The binder covers a surface made of helices and neighbouring loops on an HTH cro/C1-type domain-containing protein, a mixture of hydrophobic, polar and charged side chains. It is a nanobody, and it meets this surface with its framework as well as its three CDR loops. Every structure here comes from a prediction model, and every outcome reflects a computed interface score that no experiment has confirmed.

Target sequence: MMYTKQTNNFDYSLLRKRMVEYRYNITSLAAAVGMDKGLLGAKLRNRTEFNQRQITKIAKVLDIDLREVPAYFFVSNVDKQSTKTITNKIEA

Starting nanobody: QVQLVESGGGVVQAGGSLRLSCAASGSTSNILVMAWYRQAPGNVRRLVAAIITLNGATNYEDSVRGRFTISRDNAENTVSLQMNSLKPEDTAIYYCNVQELDDSGTELLQSWGQGTQVTVSS

This is the structural model for those sequences.
């Protein structure tokens, strides 16, 4: 067993898709929310967690309703089916 | 903003079980996520399990999946963590966490409990 680093397993694929739709990359989103781009990249790779202030600013820049935040920031890779179900309902 | 009270921590032998409970009180209608974190000595606080209030979806740290179960009870705003097959590496202070909206729905807030110690002896 060679894995000694603990990482979170949040699935940010929906968030990354939203960034592309709004024409943000990591650098431009970090600038828009006042965050270091290296820090944003580390969070998107599950090295550290977003805090609530960061989540709120990102959601506002990306026009995400705060009641939908859990789908963008708190679902897991194992639980991708729940995320797809929520998204499909909204898009339908 | 909610207040959180944890209970159920203690000392248990390896292979044993504990059930943690966290009661949220105050204005609880805007809770989005209820979660348990833990912090072992010399380590950062890390997510153990979370439950999304809208649809009941759960998220578990890899090392606890299959052994721990997060649940909300029918009275709502109480979240529990059933911990089975406990190992010495599960020894930590366990913290209840809630993500909620403020009254205006424009800010995301979080609340933490004071923590409850879990000690697993071999």

Residues are numbered sequentially along each chain, not by an antibody scheme. Each trial edits the nanobody and is compared with the working design, the best one so far.

What happens when G105L puts a leucine into CDR3?

Result: The variant is superior by the score, and L105 enters the working design. Like the glycine, the leucine only grazes the target's L66, while binder T58 loses a backbone hydrogen bond to target D79. These contacts do not explain the gain.

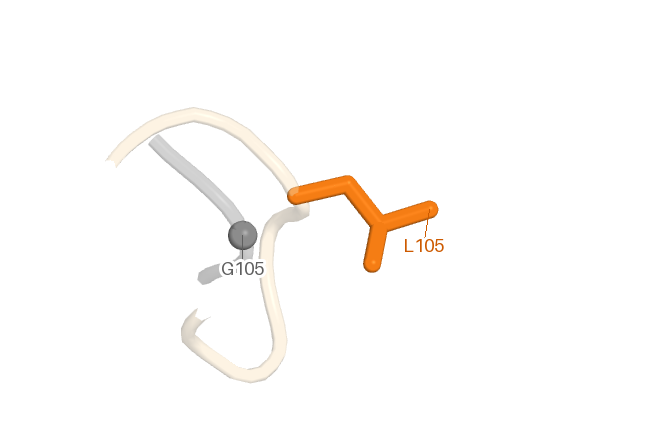
G105L, with no target residue near enough to draw; close-ups show the old side chain in gray, the new in orange and target residues in blue. In every panel, a dashed line is a polar contact in that particular model; the description keeps to bonds found in a majority of the models.

How does the design take D103R, a charge reversal in CDR3?

Result: The predicted effect is strongly negative, and D103 stays. The aspartate has no consistent contact with the target, yet with arginine the model cannot place the binder reliably. No particular interaction accounts for this.

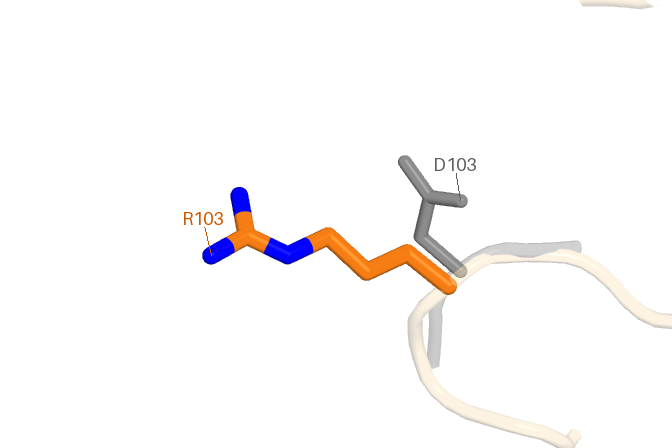
D103R laid onto the earlier design's pose, with no target residue in range.

What does T106D, also in CDR3, do?

Result: This variant is predicted to bind worse and is dropped. Threonine and aspartate both brush the target's T56, K60 and L66. The new negative charge finds no salt bridge with K60, and may be poorly suited to lying near a leucine.

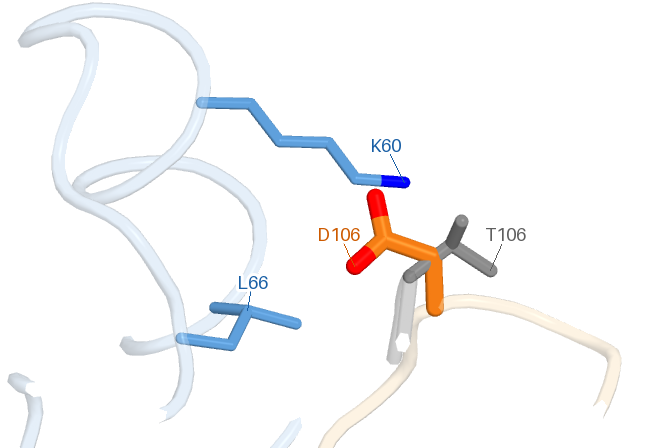
T106D beside target K60 and L66.

How do the CDR3 edits Q99Y and L108I fare together?

Result: The predicted effect is positive, and both are carried forward. Y99 keeps the glutamine's contact with target F74 but gives up its hydrogen bond to target Q52. I108 retains the contact with Q52 and the backbone hydrogen bond to target T56, while exchanging target I55 for V69. Elsewhere contacts come and go, with binder I52 now reaching F74. A better hydrophobic fit is plausible, but neither edit can be credited alone.

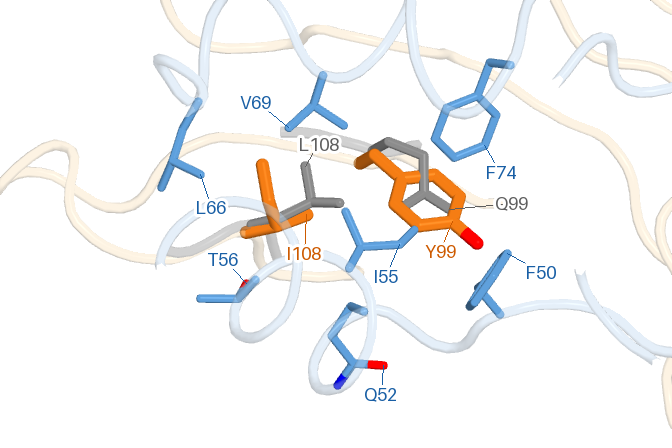
Q99Y and L108I among target F50, Q52, I55, T56, L66, V69 and F74.

What if Y99W enlarges that aromatic side chain?

Result: Tryptophan is predicted to bind better and joins the working design. Where tyrosine rests against target F74 alone, W99 also meets target N51, Q52 and I55. Its broad double ring probably fills this partly hydrophobic site more completely. Binder Y37 gains a hydrogen bond to target E49, and binder I52 extends to target V75.

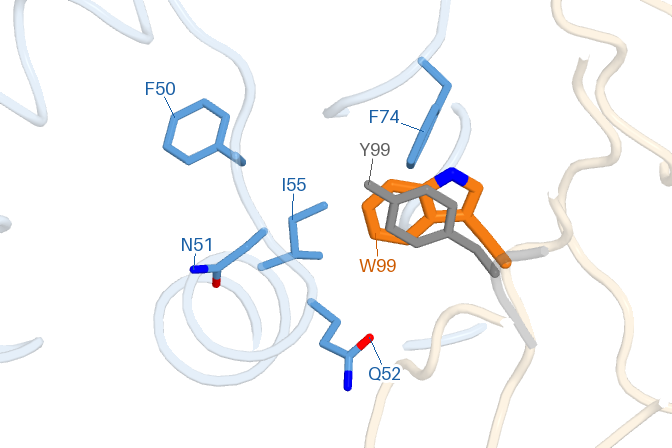
Y99W with target F50, N51, Q52, I55 and F74.

What comes of L32R in CDR1?

Result: It is far inferior by the score, so L32 remains. The leucine lies against the target's P70, whereas the arginine variant has no dependable modelled position. A charged side chain likely suits the nonpolar proline ring poorly, especially with the target's positive R67 nearby.

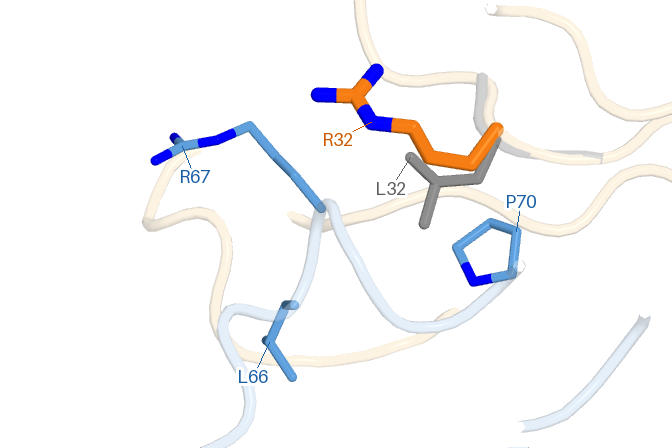
L32R laid onto the earlier design's pose, near target L66, R67 and P70.

And if L32R is paired with L105P in CDR3?

Result: The pair is predicted to bind much worse and is discarded. Again the binder cannot be placed with confidence, so the contact of L32 with target P70 has no clear replacement. Since L32R does this by itself, the proline's effect is unknown.

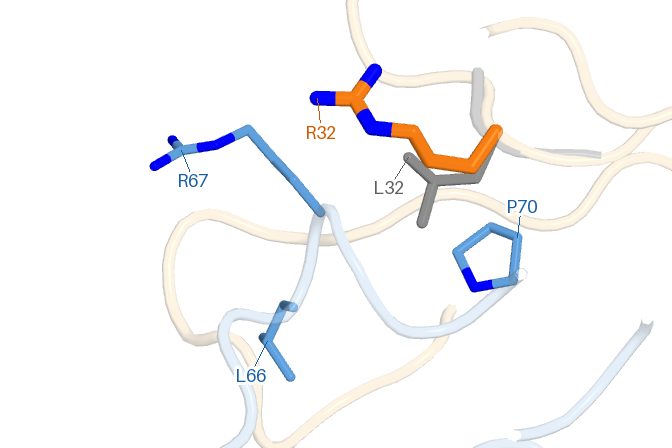
L32R laid onto the earlier design's pose, with target L66, R67 and P70.

What does L105G, a return to the starting glycine, change?

Result: The predicted effect is neutral, and the working design keeps L105. Either residue just skims target L66, so the leucine's earlier advantage seems not to persist alongside W99 and I108. Binder D62 gains a backbone hydrogen bond with target T7, and binder Y37 loses its contacts with target E49.

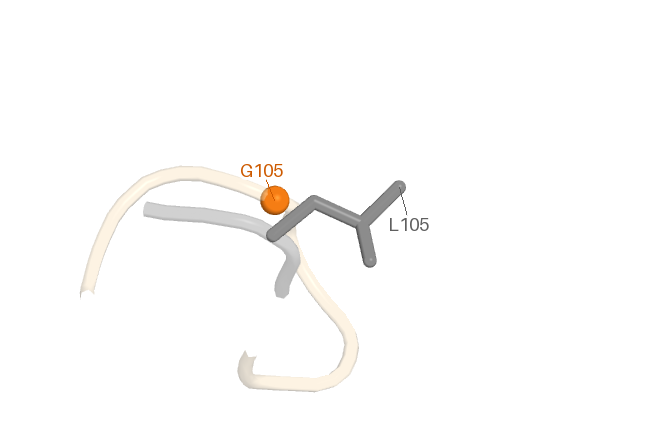
L105G, with no target residue close enough to show.

How does I52S in CDR2 perform together with L109Y in CDR3?

Result: The predicted effect is strongly negative, and neither edit is kept. Binder I52 nestles against target P70, F74 and V75, while the small, polar serine makes only faint contact with P70. Position 109 stays at the fringe of target Q52 with either side chain. The lost hydrophobic packing is the likelier cause, though the edits are not tested separately.

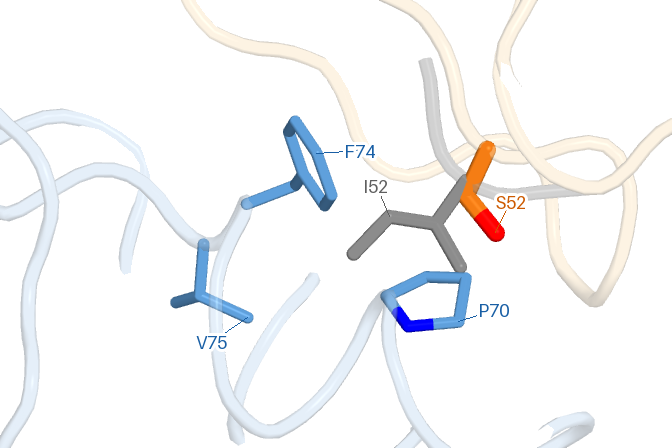
I52S facing target P70, F74 and V75.

What is the effect of N59L in CDR2?

Result: Leucine is inferior by the score, and N59 stays. The asparagine sits against target F10 and S76 and hydrogen-bonds to the backbone of target F74. Leucine touches all three but cannot make that bond. The binder shifts, and its I52 loses contact with F74, suggesting that the polar amide helps hold it in place.

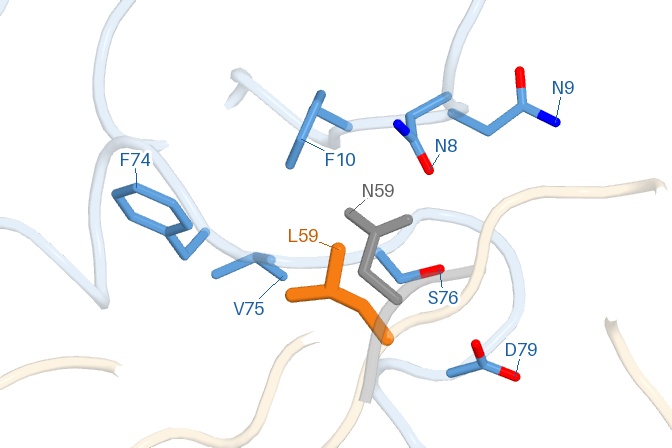
N59L among target N8, N9, F10, F74, V75, S76 and D79.

What does D103R do now that the binder carries W99 and I108?

Result: The two designs are about level by the score, so D103 is retained. Neither side chain has a lasting contact with the target. The earlier large loss therefore seems to depend on the surrounding design, or on uncertainty in the prediction.

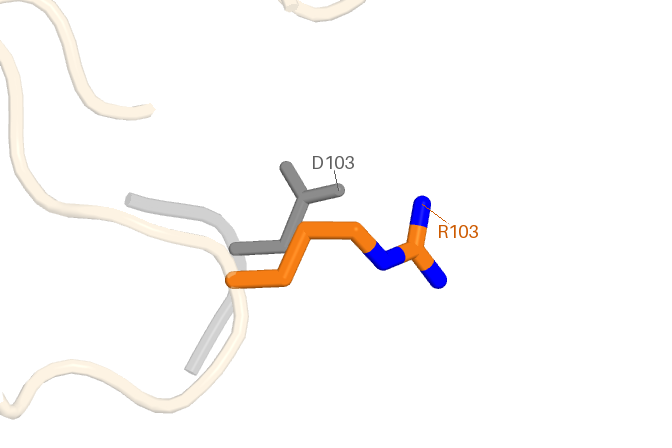
D103R, with no target residue within drawing range.

How do I52W in CDR2 and E107M in CDR3 work out?

Result: This variant is predicted to bind far worse and is set aside. W52 still meets target P70 and V75 but trades F74 for A71, perhaps because it is too bulky to sit where isoleucine does. M107 only brushes target T56 and L66, whereas the glutamate rests against T56. Either edit could contribute.

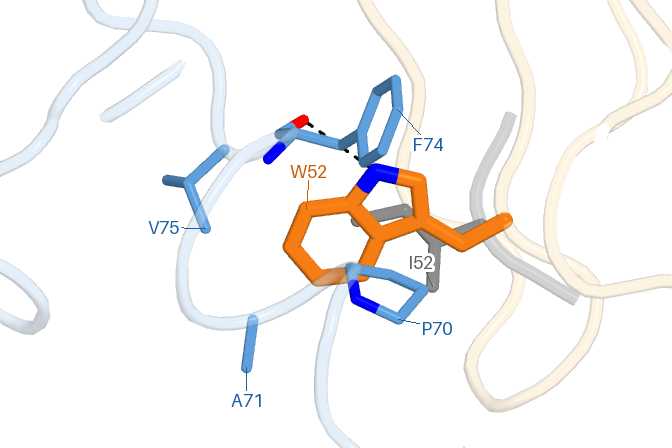
I52W beside target P70, A71, F74 and V75.

What follows from Q110G at the end of CDR3?

Result: The predicted effect is negative, and Q110 is kept. The glutamine lies along target Q52 and hydrogen-bonds to it through the binder's backbone. Glycine loses the bond and nearly all the contact, perhaps because the side chain helps steady this stretch of the loop.

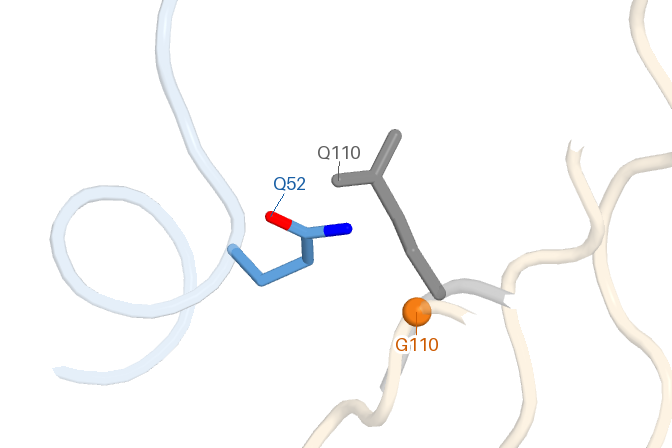
Q110G next to target Q52.

What about E100Y combined with L105G, both in CDR3?

Result: Predicted binding is essentially unchanged, and the working design stands. Position 100 does not steadily engage the target as either glutamate or tyrosine, and position 105 remains at the edge of target L66. An aromatic ring appears to add little without a surface to meet.

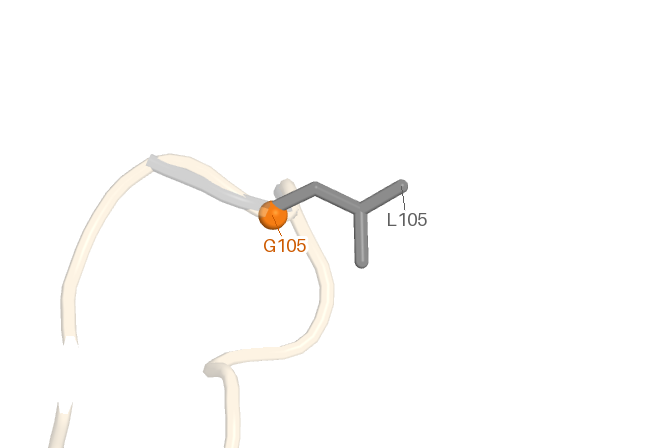
L105G, with no target residue near enough to appear.

How does W99F in CDR3 compare?

Result: Phenylalanine is predicted to bind worse, so W99 remains. The smaller ring keeps target Q52, I55 and F74 but no longer reaches N51, and binder Q110 loses its backbone hydrogen bond to Q52. As with tyrosine, a single ring seems to cover too little of the site.

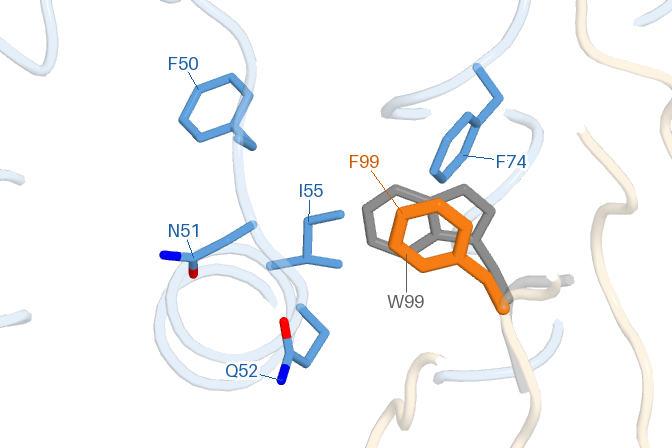
W99F with target F50, N51, Q52, I55 and F74.

What does L32P do in CDR1?

Result: Proline is far inferior by the score and is not adopted. It still contacts target P70, as leucine does. Binder I108 loses its backbone hydrogen bond to target T56, while binder E107 gains a salt bridge with target K60. These changes hardly explain so large a loss, although proline's constrained backbone may disturb the loop.

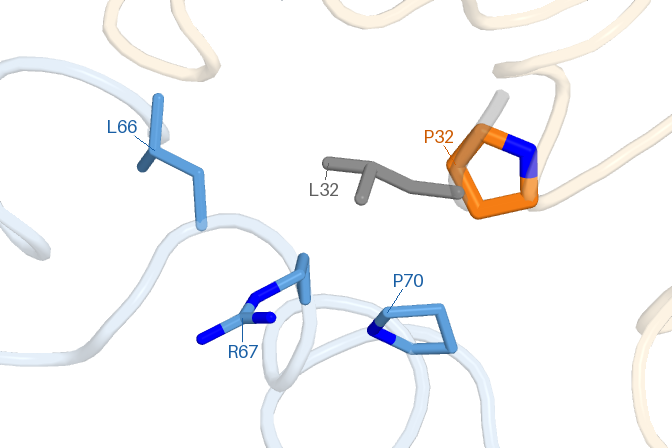
L32P near target L66, R67 and P70.

How does I108Y in CDR3 turn out?

Result: The predicted effect is strongly negative, and I108 stays. The isoleucine tucks among target I55, L66 and V69, with a backbone hydrogen bond to target T56. With tyrosine, the model finds no trustworthy arrangement of the complex. A site that accepts leucine and isoleucine is probably too tight for this larger ring.

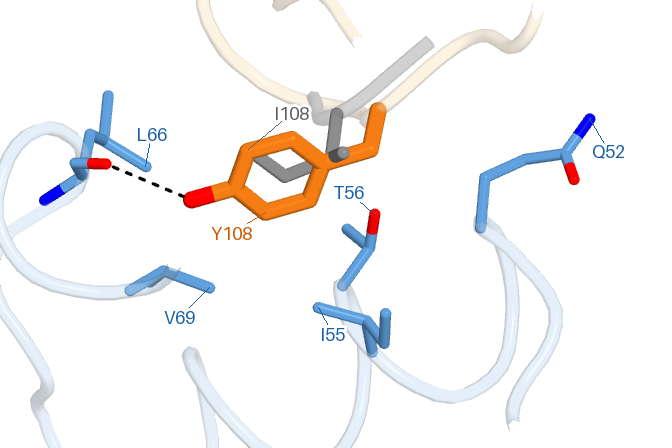
I108Y among target Q52, I55, T56, L66 and V69.

The best design overall is the one reached with Y99W. It differs from the start by Q99W, G105L and L108I, has a confidently modelled interface and is predicted to bind far better.

Final nanobody: QVQLVESGGGVVQAGGSLRLSCAASGSTSNILVMAWYRQAPGNVRRLVAAIITLNGATNYEDSVRGRFTISRDNAENTVSLQMNSLKPEDTAIYYCNVWELDDSLTEILQSWGQGTQVTVSS

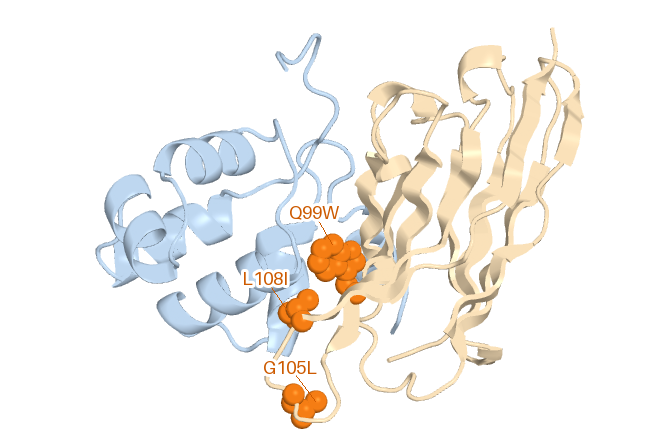
The whole final complex, with the target in pale blue, the binder in pale orange and side chains that differ from the start as orange spheres.

For this target, the predictions favor closely fitted hydrophobic side chains on its helices. Binder position 99 does best with tryptophan, spanning target N51, Q52, I55 and F74. Position 108 suits a branched aliphatic residue against target I55, L66 and V69. Binder L32 and I52 cover target P70, with I52 also reaching F74 and V75, though the evidence for I52 comes only from paired edits.

The predictions also favor keeping two polar binder residues: N59, which hydrogen-bonds to the backbone of target F74, and Q110, which lies along target Q52. Binder positions 100, 103 and 105 make little contact and show no consistent preference. The changes to avoid are arginine or proline at 32, a single ring at 99, tyrosine at 108, aspartate at 106, leucine at 59, glycine at 110 and, probably, a much smaller or larger side chain at 52.